Editing a minibinder against a DUF1488 family protein

The target is a DUF1488 family protein from a Hyphomicrobiales bacterium.

Target sequence: MPLRRLKDMYLLQDGVRFLMVDDEGSTLICRVSHEALRDQADRLHFVATDDAIFEEYRELIEDIASEAFDAGGPLDHQGRILVTSEAMARATRSA

Starting binder: QKKAKLKSQEKILAKVFEYLSELARVIERLIRRLKKAAKKGDHAAAAQLITEIKKYIYQFITLIRFANDEDDDEEEEEEEEAILKVLKKLA

Structure prediction before any mutation:
């Protein structure tokens, strides 16, 4: 099921961590790594800061987080849903 | 140094604390309803309210974890353990 964005809440820390909400109203912490954001910008031949890349591709990243939530992973070392460089690459090729 | 802080990060943290206040008010109302259900002996309503209270407390803790920096894990772990002990007493 698709997660919903919880307001416009995200923080920068080795990439971006952000909040999503499931269909029961439970808040989830999600993360996209600095590496994943950097690789996406490289793949598309532009240079930007992590927050700029996140904002440009936020909907894609959130869709990937929804898929990871349904699959039960991948998760980071703290159990947060992790959007990886591999997942972004797959989604970009499918587009 | 990243404490040069993005102005947007300060605004987001303020929104997080505002949302924590809203959750605290919801939890307080649910506790009052739980007390009323317990007085009436309405065990089904009480069980449902306990389940709802646990969900809101979990969301409250999740927002605290979201706001915290990973680099300070030792102190945060002790505080989180203390909060979890209190929550276990409520169960």
């Amino acid at each position: 099921m698709p997660l919903r964005r919880l307001k416009d809440m995200y923080l920068l820390q080795d990439g971006v961590r952000f909040l999503m909400v499931d269909d029961e109203g439970s808040t989830l912490i999600c993360r996209v790594s600095h590496e994943a954001l950097r690789d996406q910008a490289d793949r598309l031949h532009f240079v930007a800061t992590d927050d700029a890349i996140f904002e440009e591709y936020r909907e894609l990243i959130e869709d990937i987080a929804s898929e990871a939530f349904d699959a039960g992973g991948p998760l980071d070392h703290q159990g947060r849903i992790l959007v990886t460089s591999e997942a972004m690459a797959r989604a970009t090729r499918s587009a | 140094q990243k404490k040069a802080k993005l102005k947007s990060q300060e605004k987001i943290l303020a929104k997080v604390f505002e949302y924590l206040s809203e959750l605290a008010r919801v939890i307080e109302r649910l506790i009052r309803r739980l007390k009323k259900a317990a007085k009436k002996g309405d065990h089904a309503a009480a069980a449902q309210l306990i389940t709802e209270i646990k969900k809101y407390i979990y969301q409250f803790i999740t927002l605290i974890r979201f706001a915290n920096d990973e680099d300070d894990d030792e102190e945060e772990e002790e505080e989180e353990e203390a909060i979890l002990k209190v929550l276990k007493k409520l169960a």

All structures and binding effects here are predictions from computer-generated interfaces, not measurements.

The first variant is F66Y/A67R. In the binder's second helix, Phe66 nestles among the target's Met9, Tyr10, Leu11, Arg17, Phe18, Leu19 and Ile29, while Ala67 grazes Leu11 and Arg17. Predicted binding goes down relative to the baseline, for now the starting design. No reliable complex emerges. A hydroxyl in a greasy pocket or a new positive charge near the target's Arg17 could each be responsible.

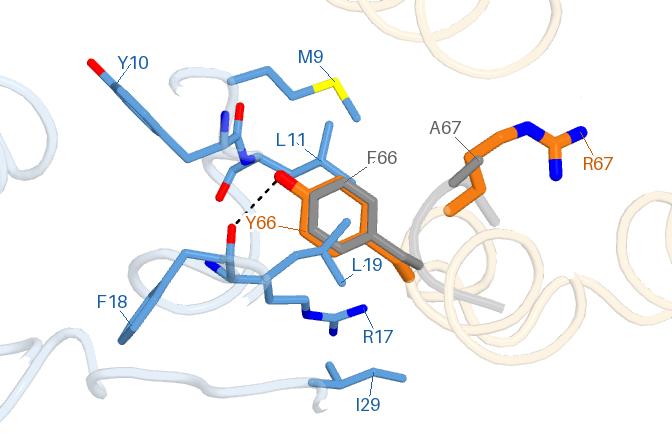
F66Y/A67R near the target's Leu11, Arg17, Phe18 and Leu19, with old side chains gray, new ones orange and target residues blue. The close-ups each come from a single predicted structure, whose polar contacts are dashed; the text follows the consensus of the predictions, so the two can differ.

K15R/E70N changes Lys15 in the first helix, which brushes the target's Met9, and the loop residue Glu70, which touches the target's Gln78 and forms a salt bridge with its Arg80. With this pair, modelled binding holds steady. Arg15 grazes the target's Asp8, Asn70 finds no lasting partner, and the binder's Asp69 loses its hydrogen bond to Gln13. The salt bridge seems dispensable, and the baseline stands.

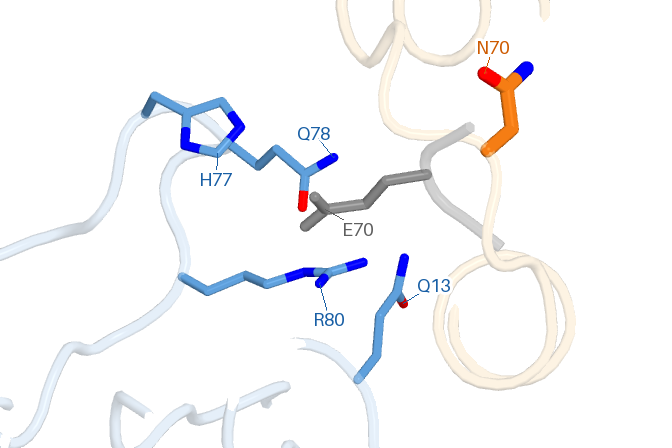
E70N beside the target's Gln13, His77, Gln78 and Arg80.

L63W/R65V alters the second helix, where Leu63 rests against the target's Leu19 and Arg65 just reaches its Ile29 and Arg80. In this variant, predicted recognition of the target is poorer. The binder cannot be placed with confidence. Tryptophan may be too bulky, and valine is a poor helix former, but the two effects cannot be separated.

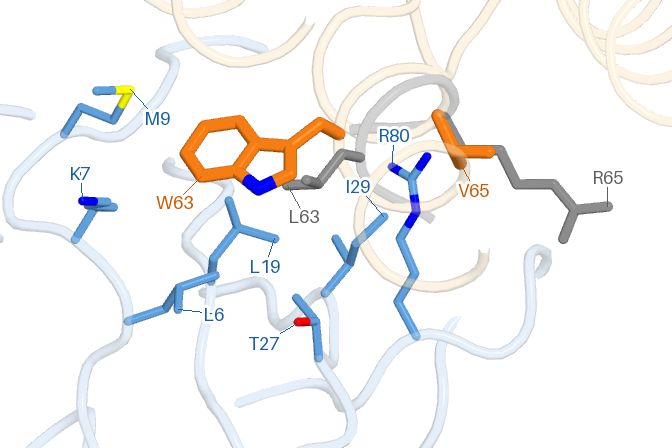
L63W/R65V with the target's Leu6, Leu19, Ile29 and Arg80.

I12Y puts an aromatic ring in the first helix, where Ile12 lies against the target's Met9 and Tyr10. This variant is expected to bind on par with the baseline. Tyr12 keeps both partners, while the binder's Gln9 slips off the target's Leu11. There appears to be room for a ring, but no reward for it.

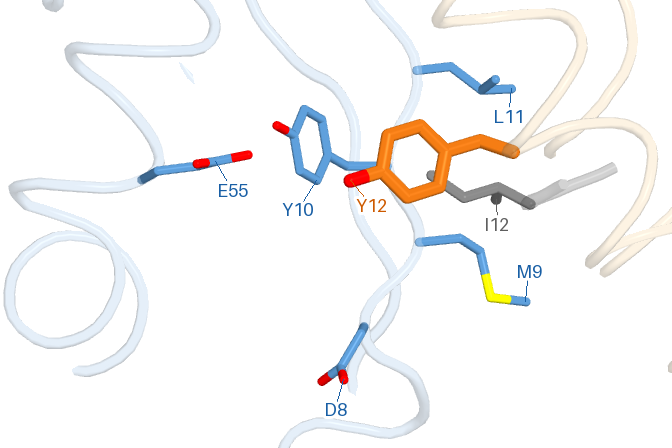
I12Y beside the target's Met9, Tyr10 and Leu11.

F66Y now comes alone, adding only a hydroxyl to the ring held among the target's Leu11, Phe18, Leu19 and their neighbors. Computed binding is lower. Again there is no trustworthy complex, so this edit does harm without A67R. The pocket probably has neither space nor a hydrogen-bonding partner for the hydroxyl.

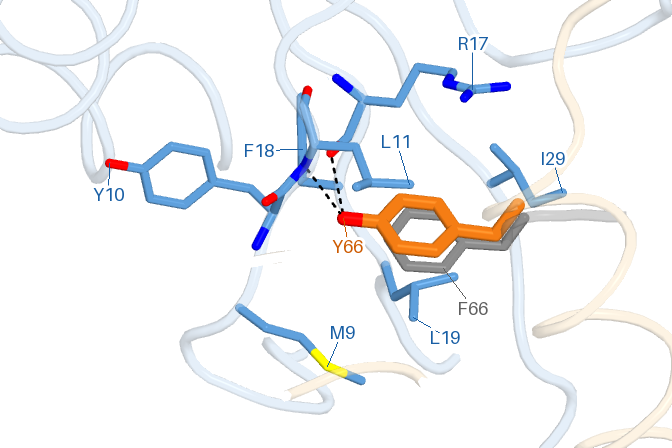
F66Y among the target's Met9, Tyr10, Leu11, Arg17, Phe18, Leu19 and Ile29.

S8F/Y58Q changes one residue in each of the first two helices, neither in regular contact with the target. Judged against the baseline, its predicted hold is firmer. Phe8 covers the target's Tyr10 and Leu12, and the binder's Lys5 joins it at Leu12. Gln58 meets the target's Ser26 and hydrogen bonds to the backbone of Thr27. The interface widens on both helices, though either edit might supply the gain. This becomes the baseline.

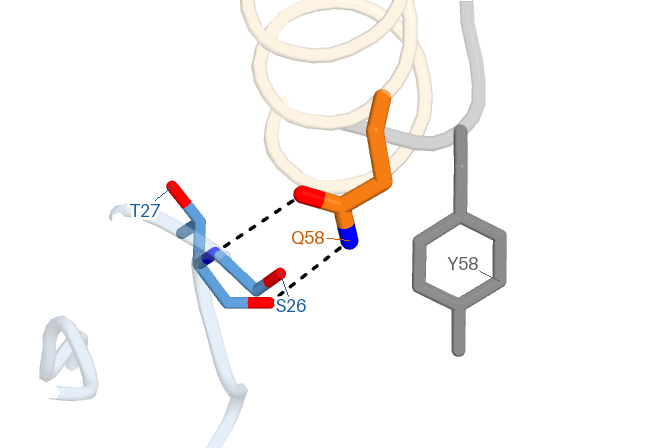
Y58Q beside the target's Ser26 and Thr27.

D69L replaces a loop aspartate whose backbone hydrogen bonds to the target's Arg17. Predicted binding stays put. Leu69 leans on the target's Gln13 and bonds to it through its own backbone. The binder's Asp72 picks up a salt bridge with Arg17, while Gln58 loses its bond to Thr27. The loop seems able to trade partners at little cost, and the edit is not kept.

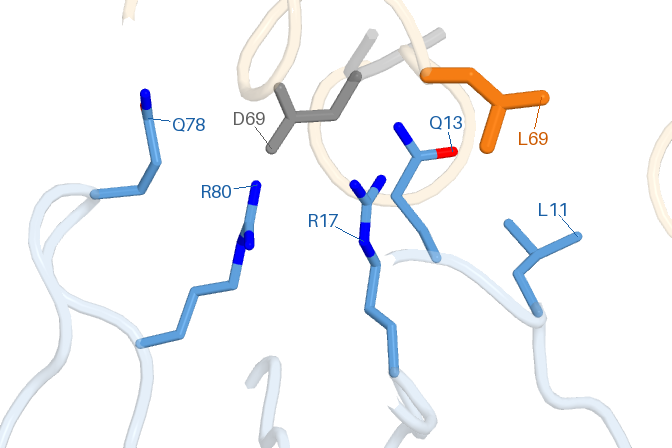
D69L near the target's Gln13, Arg17, Gln78 and Arg80.

I12Q puts a polar side chain where the baseline's Ile12 touches the target's Met9 and Leu11. With this edit, modelled binding improves greatly. Gln12 lies along Met9 and Tyr10 and hydrogen bonds to the Tyr10 backbone. The binder's Lys15 also settles against Met9, although Gln58 loses its bond to Thr27. Glutamine likely succeeds by keeping nonpolar contact while satisfying a backbone group in the target's loop, which neither isoleucine nor tyrosine was seen to do. I12Q joins the baseline.

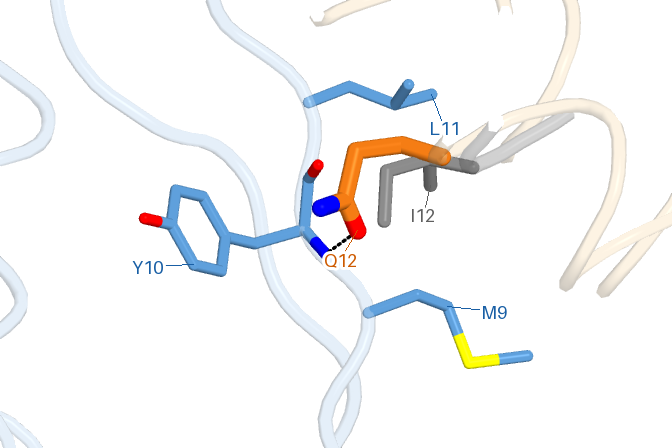
I12Q against the target's Met9, Tyr10 and Leu11.

Q59R lengthens and charges a second-helix residue that hydrogen bonds to the target's Thr27. Predicted recognition is intact. Arg59 keeps the bond and also reaches the target's Leu6, with no net benefit. Either long polar side chain apparently serves, and Gln59 stays.

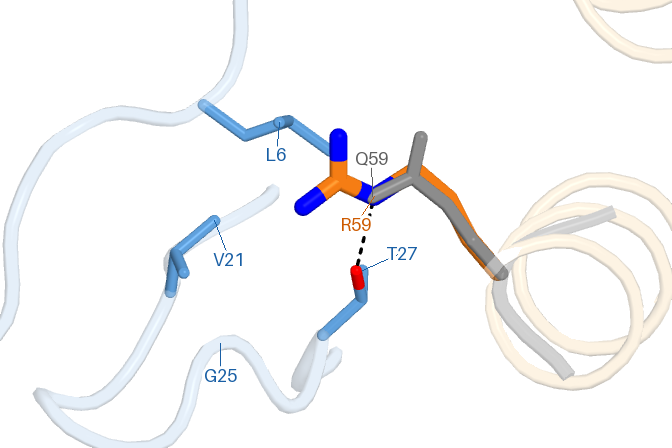
Q59R near the target's Leu6 and Thr27.

Q12H/L63I/R65K changes Gln12, bonded to the target's Tyr10 backbone, Leu63, set against its Leu19, and Arg65, close to its like-charged Arg80. This variant will presumably bind far more weakly than the baseline. His12 touches Tyr10 but loses the hydrogen bond and the Met9 contact. Ile63 only skims Leu6 and Leu19, and Lys65 skims Ile29 and Arg80. The losses at 12 and 63 are plausible causes, and a new bond from the binder's Asp69 backbone to Arg17 does not compensate.

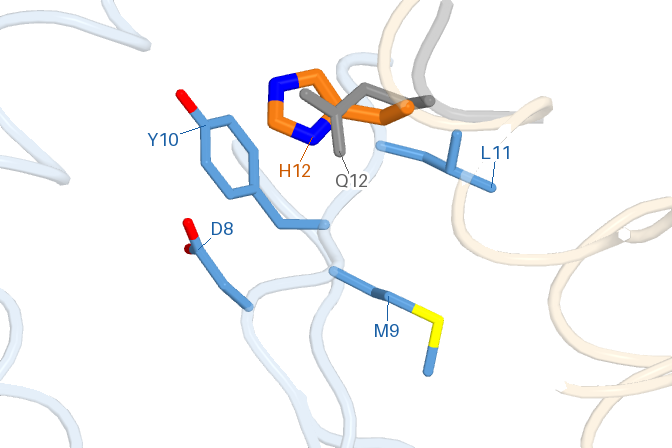
Q12H beside the target's Met9, Tyr10 and Leu11.

L13P/Y19H alters the first helix, where Leu13 contacts the target's Leu11 and Tyr19 lies over its Lys7 and Met9. For this pair, computed binding is much lower. The modelling yields no dependable arrangement. Proline lacks the amide hydrogen a helix needs, making it the natural suspect, though His19 may contribute.

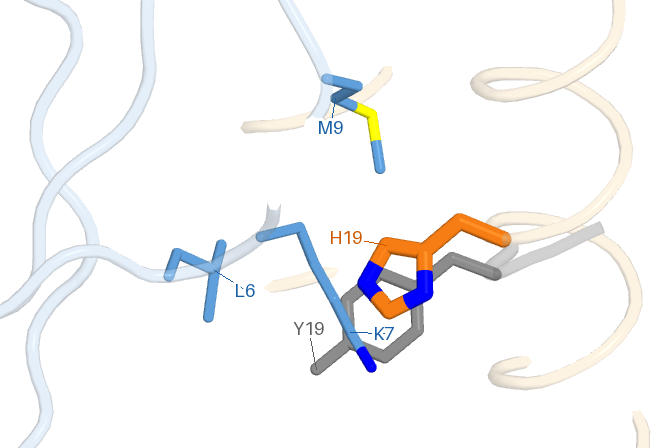
Y19H with the target's Leu6, Lys7 and Met9.

D69N removes the charge from Asp69, which in this baseline forms a salt bridge with the target's Arg17 and bonds through its backbone to Gln13. The predicted hold is neither firmer nor looser. Asn69 hydrogen bonds to Gln13 and Arg80 and rests against Arg17, while the binder's Gln59 gains contact with Leu6. Neutral bonds seem to substitute evenly for the ion pair, and the baseline is unchanged.

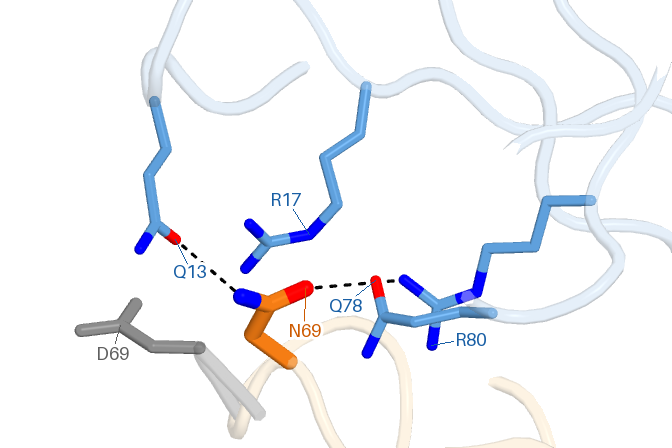
D69N among the target's Gln13, Arg17, Gln78 and Arg80.

Y19F takes the hydroxyl off the ring lying over the target's Lys7 and Met9. Modelled binding stays where it was. Phe19 retains both contacts, suggesting that the ring does the work. Elsewhere, the binder's Asp69 gains a hydrogen bond to Gln13, and Arg65 moves away from the target's Arg80. Tyr19 is retained.

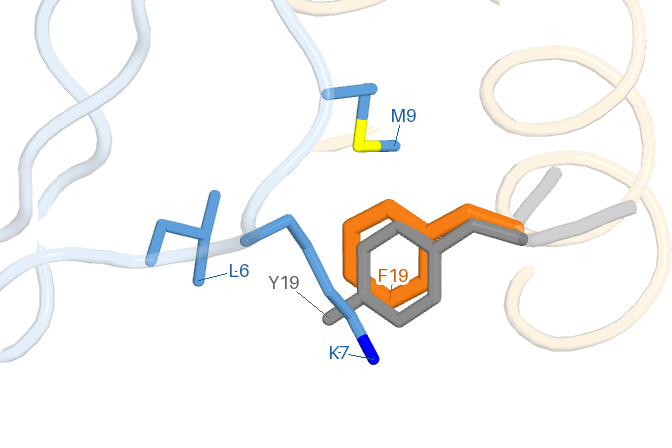
Y19F beside the target's Leu6, Lys7 and Met9.

Q9N shortens a first-helix residue that touches the target's Leu11 and Leu12 and hydrogen bonds to the Leu12 backbone. With this edit, predicted binding holds level. Asn9 preserves all of this, so the shorter amide evidently reaches. The binder's Asp69 bonds to Gln13, and Glu70 pairs with Arg80 as Arg65 withdraws, without net gain. The baseline stands.

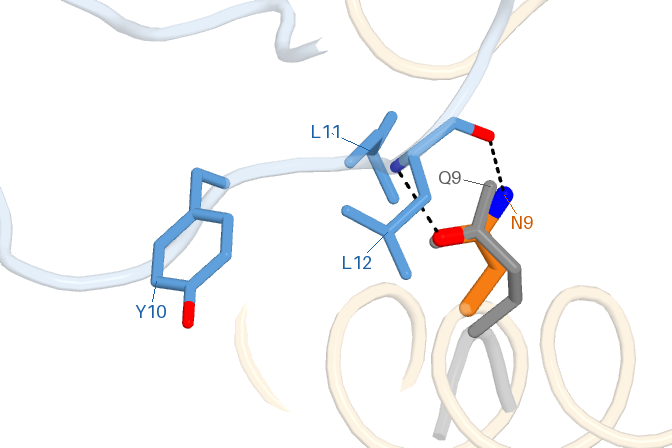
Q9N against the target's Tyr10, Leu11 and Leu12.

Q9Y/Y19E/R65Y replaces Gln9, bonded to the target's Leu12 backbone, Tyr19, over its Lys7 and Met9, and Arg65, near its Arg80. Predicted recognition is far poorer. Tyr9 touches only Leu11, and the binder's Lys5 also leaves Leu12. Glu19 forms a salt bridge with Lys7 but gives up Met9, while Tyr65 makes only glancing contact. At the target's Thr27, Gln58 gains hydrogen bonds and Gln59 loses its own. The weakened grip of the first helix probably outweighs the new polar contacts, though no single edit can be blamed.

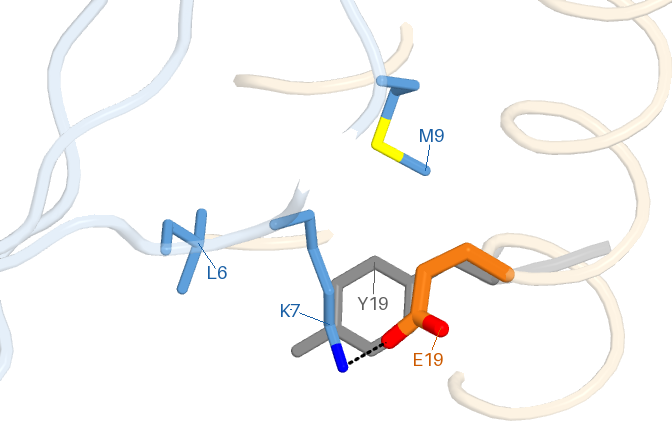
Y19E near the target's Leu6, Lys7 and Met9.

L63Y enlarges the leucine that sits against the target's Leu19. The variant is expected to bind much more weakly than the baseline. Tyr63 still touches Leu19 and adds Leu6, so the contacts alone do not explain the drop. Since the tryptophan and isoleucine variants also fared poorly, albeit with other edits, this site may need leucine's particular shape.

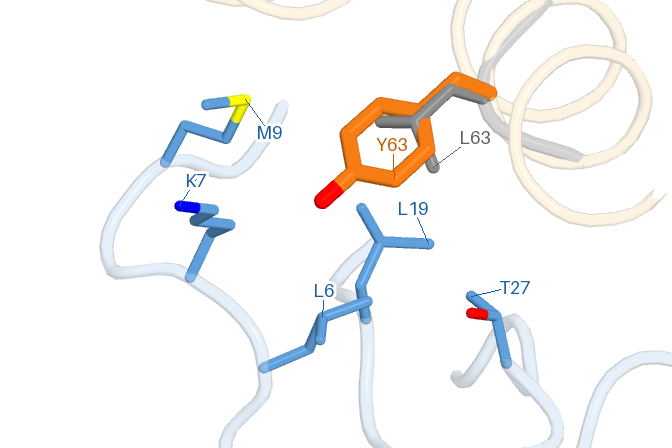
L63Y among the target's Leu6, Met9, Leu19 and Thr27.

Q9N/A24K/D69N changes Gln9, at the target's Leu11 and Leu12, Asp69, at its Gln13 and Arg17, and Ala24, a first-helix residue off the interface. For this combination, computed binding is higher. Asn9 keeps the glutamine's contacts, and Lys24 stays clear of the target. Asn69 hydrogen bonds to Gln13, Arg17 and Arg80, and through its backbone to Gln78. The binder's Gln58 re-engages Ser26 and Thr27, Lys15 leaves Met9, and Arg65 moves away from Arg80. The richer polar network may explain the gain, but Q9N and D69N were each neutral alone and A24K is never isolated, so the credit belongs to the set. All are kept.

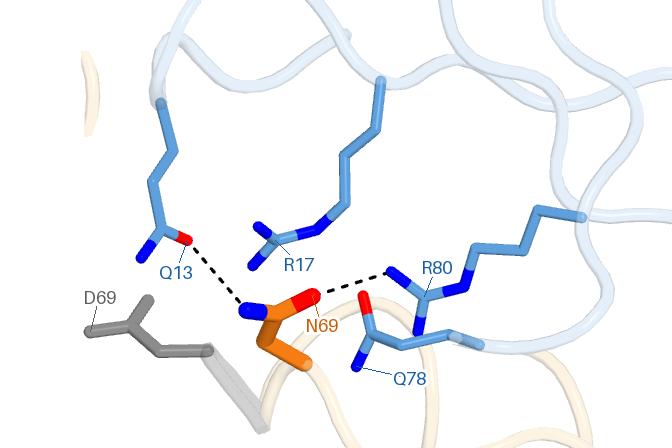
D69N with the target's Gln13, Arg17, Gln78 and Arg80.

That variant is the best of the run. It carries S8F/Q9N/I12Q/A24K/Y58Q/D69N, has a confidently modelled interface, and is predicted to bind far better than the starting design.

Final binder: QKKAKLKFNEKQLAKVFEYLSELKRVIERLIRRLKKAAKKGDHAAAAQLITEIKKYIQQFITLIRFANNEDDDEEEEEEEEAILKVLKKLA

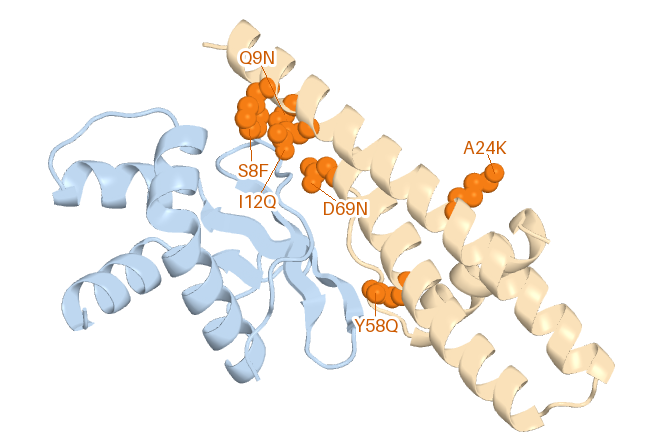
The final complex, with the target pale blue, the binder pale orange and the side chains that differ from the start as orange spheres.

The predictions favor a closely fitted hydrophobic center on the binder, with Phe66 in the pocket around the target's Leu11, Phe18, Leu19 and Ile29, and Leu63 against Leu19. Along the target's loop from Lys7 to Leu12, they favor amides that bond to its backbone: glutamine at binder position 12, the clearest single gain, and asparagine or glutamine at 9. Around these, the better designs have Phe8 over the target's Tyr10 and Leu12, Leu13 on its Leu11, and tyrosine or phenylalanine at 19 over its Lys7 and Met9.

At the edges, the predictions favor polar side chains at binder positions 58 and 59 facing the target's Ser26 and Thr27. Asn69 suits the target's Gln13, Arg17 and Arg80 in the final combination, though that loop is tolerant and its salt bridges appear optional. What to avoid is tyrosine at 63 or 66 and, less certainly, other replacements for Leu63, proline in the first helix, and side chains at 9 or 12 that give up the backbone hydrogen bonds.